A nanobody against ribosomal protein bS6

A tyrosine sits on a strand of the small ribosomal subunit protein bS6 from Verrucomicrobiota, in the middle of the surface our nanobody is modelled to cover. Every structure and effect here is computed, so each verdict comes from a prediction and none from an assay.

The target sequence: MKHYESTFILDIQGKEDGVDAAIADIKSTIEALGGKVSGTQRMDRRKFERQAGKLDHGYYLGVSFQLAPTKLGELKAKFQFDERVYRQYHLAKESKPAPTAA

The starting nanobody: QVQLVESGGGSVQAGGSLRLSCAASGTTLGDYAMGWFRQAPGKEREGVAALISGIGLTYYADSVKGRFTVSLDNAKNTVYLQMNSLKPEDTALYYCAAGRMETGEVFDPSEYDYWGQGTQVTVSA

Computed backbone of the complex, before any changes:
């Protein structure tokens, strides 16, 4: 298991209710792969520094979770062709939880 | 077709600073994920910093967070790594890398298609 802090950039085309559905699907997918979601952070709509293809903005979503590194590819593949998910960037973190004191 | 050339490496005392440059030819870096990696002798190559151009995201390894800054100068088609408060543990060969990362793990070397030859950074106690 590794800790990941990932950024999903959503293309919801002004349909805010799509954000909640995408969050739920991302969490469900991580859990189905044997992972555990520790948090989500809505970073709201942001304009890109440069236009990316036809998009000039997206909804930035942070997700903190644990997942086996061998399952990250399946997570990526699940959303690779999802119209709601424009980009996903995964940062593997070395575990930094506070030591559990005996 | 794409070439990345690093420069700015050298020797410095602990606590000092260096700025690495990675000049690109054959493409415009503005559409790329750009990463800085390093490899010390006897160790595996590790990610140091990454910049997702256009999207405005930057990432840093925990060991360099707060000390290193990655940036892009579009006019010069050059990515920089500003390294401050250098420590002997930062001694390594530093590589610049670029890839069209639409989706991926930002410090996975297989996500990057183009690599520079590396520039040596040596930090003495």
């Amino acid at each position: 298991m590794k800790h990941y802090e990932s950024t999903f950039i959503l293309d919801i085309q002004g349909k805010e209710d799509g954000v909640d559905a995408a969050i739920a699907d991302i969490k469900s997918t991580i859990e189905a792969l044997g992972g555990k979601v520790s948090g989500t952070q809505r970073m709201d709509r942001r304009k890109f520094e440069r236009q990316a293809g036809k998009l000039d903005h997206g909804y930035y979503l942070g997700v903190s979770f644990q997942l086996a590194p061998t399952k990250l590819g399946e997570l990526k593949a699940k959303f690779q062709f999802d119209e709601r998910v424009y980009r996903q960037y995964h940062l593997a973190k070395e575990s930094k939880p506070a030591p559990t004191a005996a | 077709q794409v070439q990345l050339v690093e420069s700015g490496g050298g020797s410095v005392q602990a606590g000092g600073s260096l700025r690495l440059s990675c000049a690109a030819s054959g493409t415009t870096l503005g559409d790329y994920a750009m990463g800085w990696f390093r490899q010390a002798p006897g160790k595996e190559r590790e990610g140091v910093a990454a910049l997702i151009s256009g999207i405005g995201l930057t990432y840093y390894a925990d060991s360099v967070k707060g000390r290193f800054t990655v940036s892009l100068d579009n006019a010069k088609n050059t990515v920089y790594l500003q390294m401050n408060s250098l420590k002997p543990e930062d001694t390594a060969l530093y590589y610049c890398a670029a890839g069209r990362m639409e989706t991926g793990e930002v410090f996975d070397p297989s996500e990057y298609d183009y690599w520079g030859q590396g520039t040596q950074v040596t930090v003495s106690a």

Numbering runs sequentially along each chain, with no antibody scheme. That tyrosine is the target's Y89, approached by both CDR2 and CDR3, while CDR1 meets the target's R50. Every mutation below is in the binder.

What do I52L and L57A, together in CDR2, do to recognition of the target? Predicted recognition suffers badly. I52 rests on the target's Y89, and L57 on T7, Y60 and Y89, but the mutant cannot be placed with confidence. Reshaping one side chain and shortening the other may spoil this hydrophobic fit, though we cannot apportion the blame.

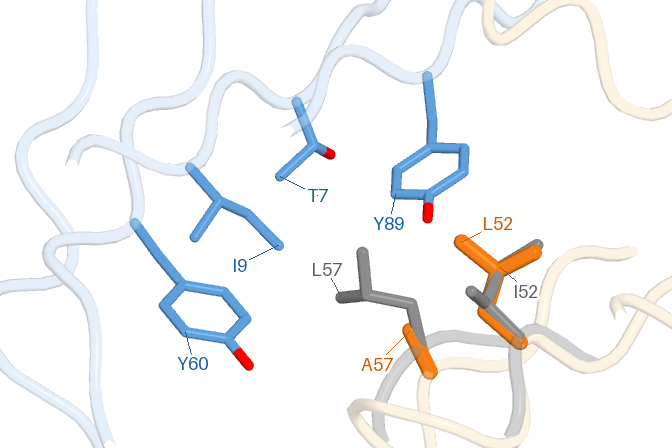
I52L and L57A overlaid on the earlier pose, with old side chains gray, new ones orange and target T7, I9, Y60 and Y89 blue. Throughout, dashed lines are the polar contacts of just the one model drawn; only those that persist from model to model count as bonds in the text.

Does binding survive M101F and E102F in CDR3 intact? No, it is predicted to weaken greatly. M101 lies against the target's Y89 with a backbone hydrogen bond, and E102 touches R87. No reliable pose emerges for the mutant; perhaps adjacent rigid rings are too much for this loop.

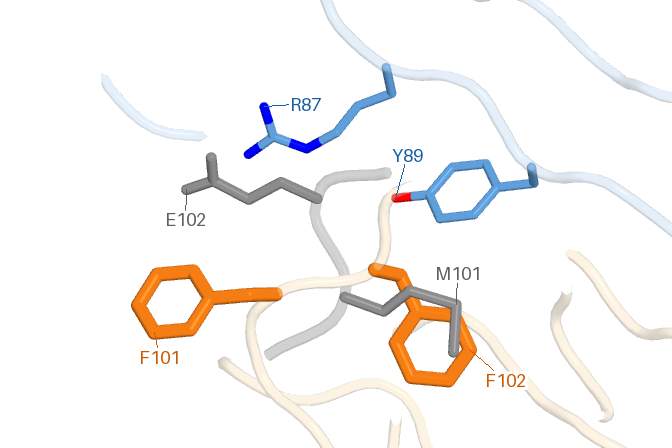
M101F and E102F overlaid on the earlier pose, beside target R87 and Y89.

If you tried Y59Q in CDR2, what would you anticipate? The prediction is a steep decline, again without a trustworthy pose. Y59 hydrogen-bonds to the target's T7 and covers Y89 and L91. Glutamine can also hydrogen-bond, so the ring's broad surface is probably what is missed.

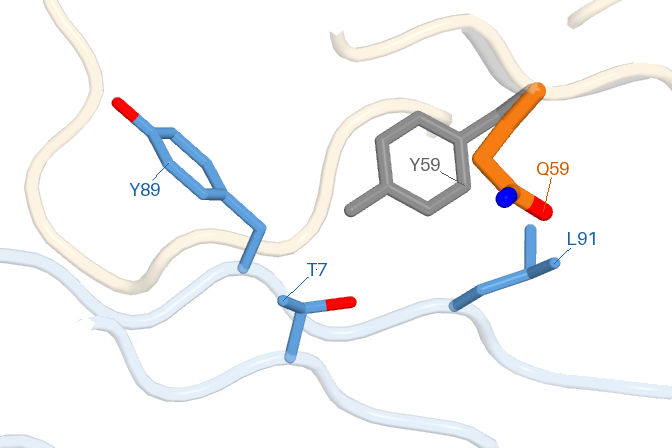
Y59Q overlaid on the earlier pose, beside target T7, Y89 and L91.

True or false: E102N in CDR3 would outperform the best design so far? True, in the prediction. The glutamate touches the target's R87 without forming a salt bridge, whereas asparagine keeps the contact and adds a hydrogen bond. A short, well-placed amide seems more useful here than an unpaired charge. We keep E102N.

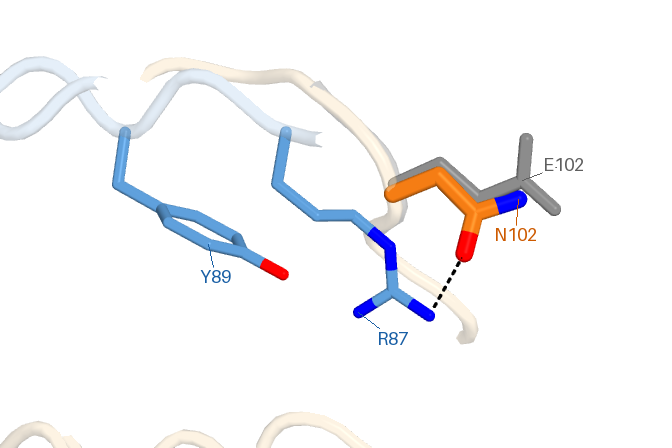
E102N beside target R87 and Y89.

How do G54D and I55V in CDR2 affect recognition? Predicted recognition improves. D54 preserves glycine's backbone hydrogen bonds with the target's E49 and R50, and adds contact with A52 and a salt bridge to R87. V55 keeps I9 and the backbone hydrogen bond to Y60, trading hydrophobic contact with Y60 and Y89 for F48. The charge pairing is a plausible reason, but the mutations arrive together, and both carry forward.

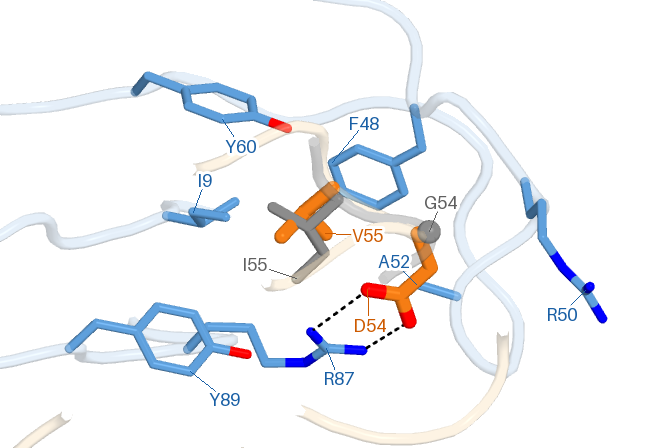
G54D and I55V among target I9, F48, R50, Y60 and R87.

Does binding hold up under T28Q and G30E in CDR1 plus T103H in CDR3? Yes, and it is predicted to improve. Position 28 has no lasting target contact either way. G30 only grazes the target's R50, while E30 lies along it with a salt bridge and a backbone hydrogen bond. T103 touches K76 and Q88; H103 leaves K76, spans Q80, V85, R87 and Q88, and hydrogen-bonds to Q88. Either gain could matter, and all three mutations stay.

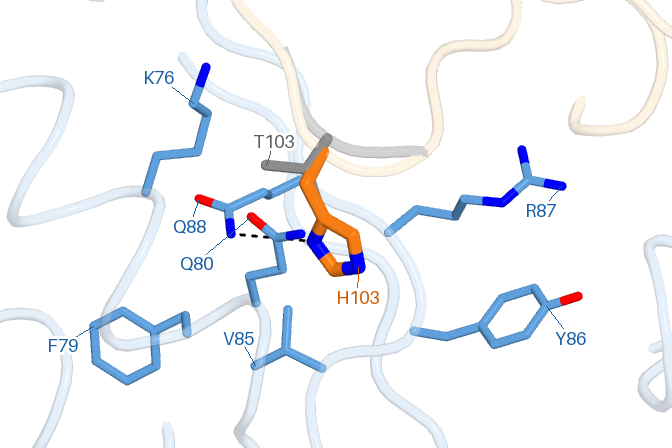
T103H among target K76, Q80, V85, R87 and Q88.

What would you expect from L57E in CDR2 with F107S in CDR3? Essentially no change in predicted binding. E57 keeps the target's Y60 but loses T7 and Y89, and S107 merely brushes L91, where phenylalanine rested. At the target's R50, the binder's S53 gains a hydrogen bond as D31 loses its salt bridge. The contacts do not explain why shedding hydrophobic surface costs so little. Neither mutation is kept.

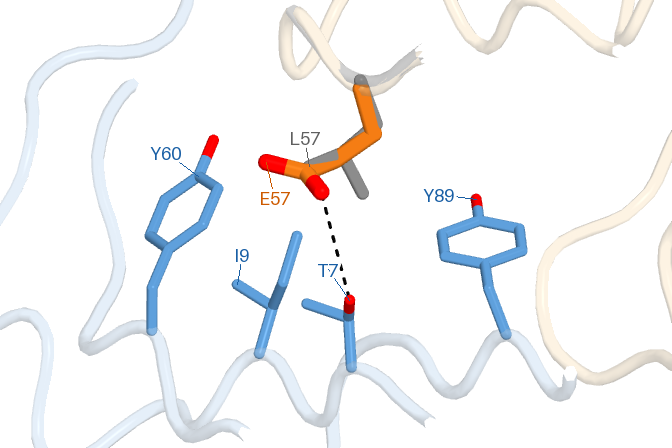
L57E beside target T7, I9, Y60 and Y89.

True or false: H103F would beat the best design so far? False, it is predicted to underperform. Phenylalanine touches the target's K76, Q80 and Q88, but gives up V85, R87 and the hydrogen bond to Q88. Having a ring is apparently not enough, and histidine's nitrogens may suit this largely polar patch. H103 stays.

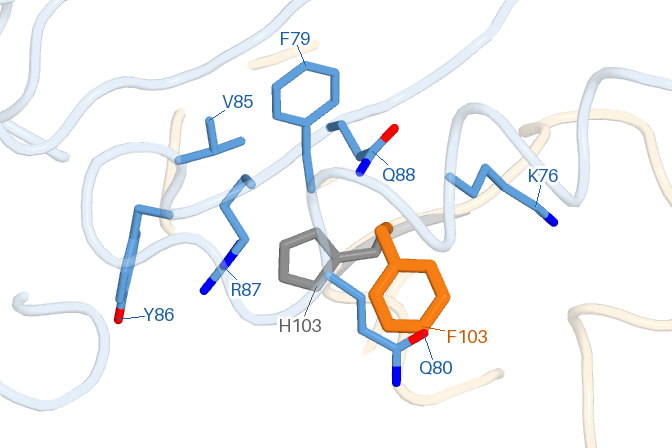
H103F among target K76, Q80, V85, R87 and Q88.

What happens to recognition with D54L, G104D and V106D? It is predicted to suffer severely, and the placement becomes uncertain. Leucine cannot replace D54's salt bridge to the target's R87. G104 and V106 pair their backbones with the strand carrying Q88 and H90, and V106 also covers Y89 and L91, an unwelcoming spot for a charge. Any of these mutations could be responsible.

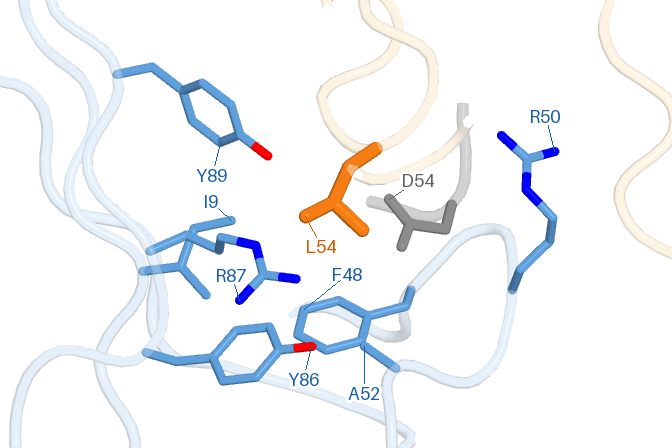
D54L among target F48, R50, A52, R87 and Y89.

Does binding come through H103Y intact? No, it is predicted to weaken. Tyrosine hydrogen-bonds to the target's Q80 and still touches Q88, yet loses V85, R87 and the hydrogen bond to Q88. As with phenylalanine, the larger ring seems unable to sit where histidine does, so we keep H103.

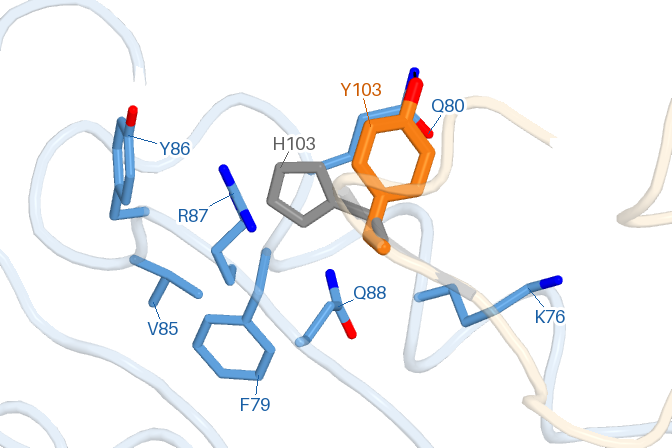
H103Y among target Q80, V85, R87 and Q88.

Suppose you tried D54I, V106L and F107I: what would you anticipate? A decline in predicted binding. I54 loses the salt bridge to the target's R87, and both it and the binder's E30 lose backbone hydrogen bonds to R50. L106 keeps Y89 and the pairing with H90 but releases L91, which I107 still touches. New contacts from V55 to R87 and H103 to K76 apparently fall short of compensating, and the set is dropped.

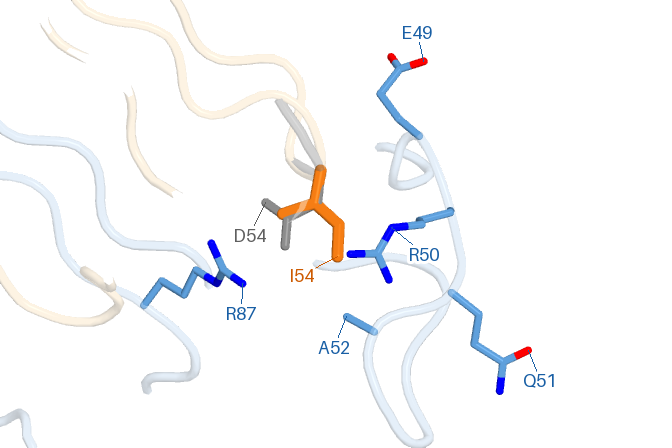
D54I beside target E49, R50, A52 and R87.

True or false: S53Q, N102F and G104I together would outperform the best design so far? False, the prediction is about a tie. Position 53 stays marginal. F102 lies against the target's Y86 and R87 without asparagine's hydrogen bonds, while the binder's H103 gains bonds to the backbones of Y86 and Q88. I104 preserves the strand pairing and touches Y89, which M101 no longer rests against. Gains and losses may cancel, and evidently position 104 can accept a side chain. Nothing carries forward.

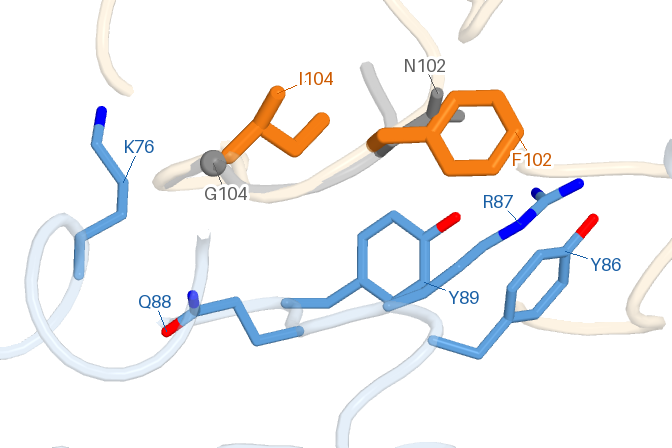
N102F and G104I beside target Y86, R87, Q88 and Y89.

How does recognition respond to E30S with H103T? Predicted recognition suffers. S30 retains the backbone hydrogen bond to the target's R50 but loses the salt bridge and side-chain contact. T103 returns to touching only K76 and Q88. This fits the earlier gain at these positions without separating their contributions, and both mutations are discarded.

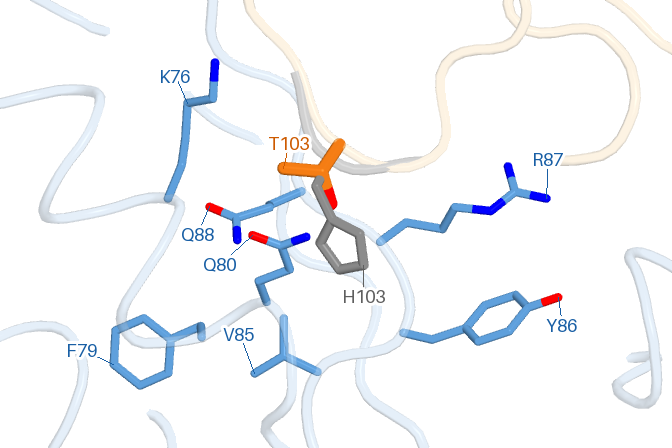
H103T among target K76, Q80, V85, R87 and Q88.

Does binding withstand D54R? No, it is predicted to weaken. A positive charge now sits near the target's R87 in place of the salt bridge. Position 54 also loses A52 and its backbone bond to R50, and the binder's E30 and D31 lose contacts with R50. This lone mutation gives our clearest evidence that the neighbouring arginines prefer an acid to a base. D54 stays.

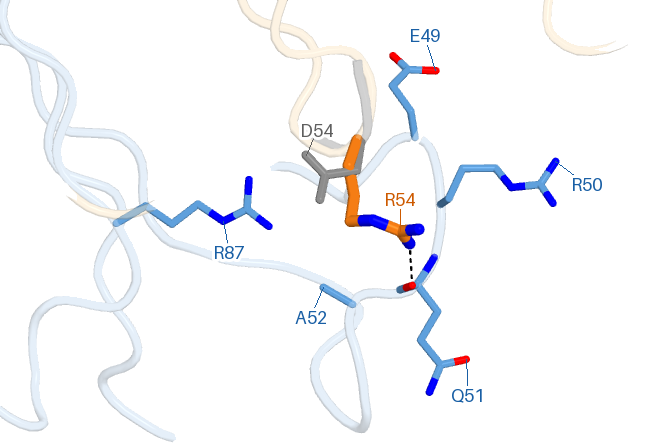
D54R beside target E49, R50, A52 and R87.

What outcome would you expect from E30Y, I52D and H103Q? A predicted decline. Y30 stays against the target's R50 without a salt bridge, and Q103 touches only Q88. D52 hydrogen-bonds to Y89 and pairs with R87, but the binder's D54 switches from R87 to R50, and N102 loses its hydrogen bond to R87. The added acid seems mainly to reshuffle partners. None of these mutations is kept.

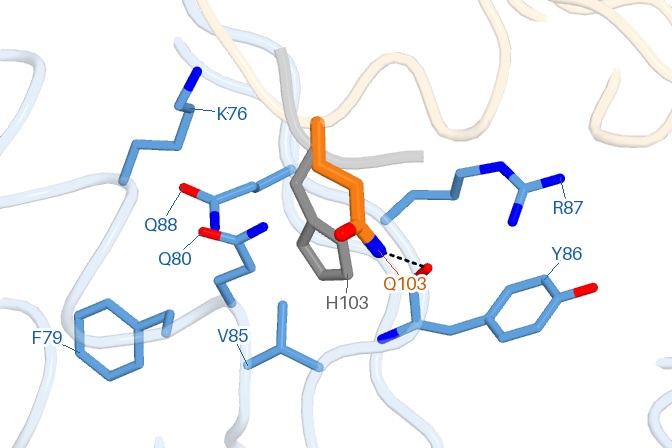
H103Q among target Q80, V85, R87 and Q88.

True or false: V55A, N102M and G104P would beat the best design so far? False, they are predicted to do far worse. A55 touches the target's Y60 but leaves I9 and F48, and M102 touches R87 without hydrogen bonding. P104 meets K76 and still pairs with H90, but loses Q88, as befits a residue with no backbone NH. The binder's D54 and M101 shed contacts too, so the damage may be shared. The set is dropped.

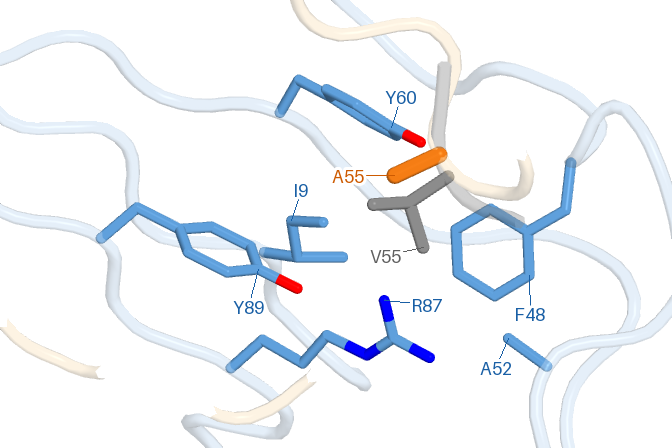
V55A among target I9, F48, Y60 and Y89.

The best design overall carries T28Q, G30E, G54D, I55V, E102N and T103H. It is predicted to bind far better than the start, with a confidently modelled interface.

Its sequence: QVQLVESGGGSVQAGGSLRLSCAASGTQLEDYAMGWFRQAPGKEREGVAALISDVGLTYYADSVKGRFTVSLDNAKNTVYLQMNSLKPEDTALYYCAAGRMNHGEVFDPSEYDYWGQGTQVTVSA

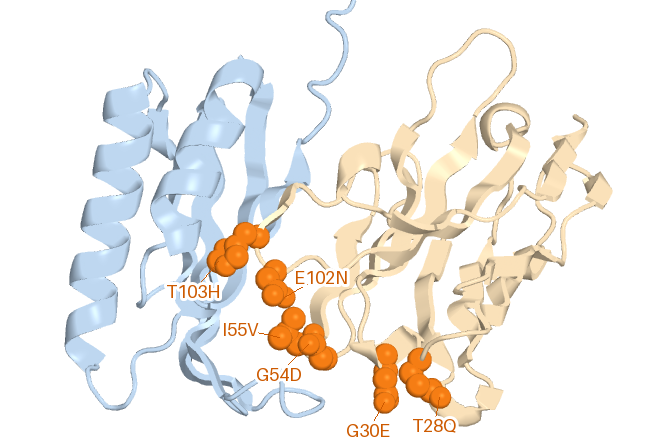
The final complex, with the target pale blue, the binder pale orange and side chains that differ from the start as orange spheres.

So what does this target want? The predictions favor a hydrophobic centre over its Y89 and L91, supplied by the binder's I52, M101, V106 and especially the aromatic Y59, with V55 reaching the target's I9 and F48. They favor acids at binder positions 30 and 54 facing the target's R50 and R87, a short amide at 102, histidine at 103, and a CDR3 backbone free to pair with the target's Q88 and H90. Binder positions 57 and 107 look more forgiving.

Taken singly, glutamine at 59, arginine at 54 and larger rings at 103 are the choices the predictions advise against. Proline at 104, aspartate at 106 and hydrophobic replacements at 54 also look unpromising, though we see them only alongside other mutations.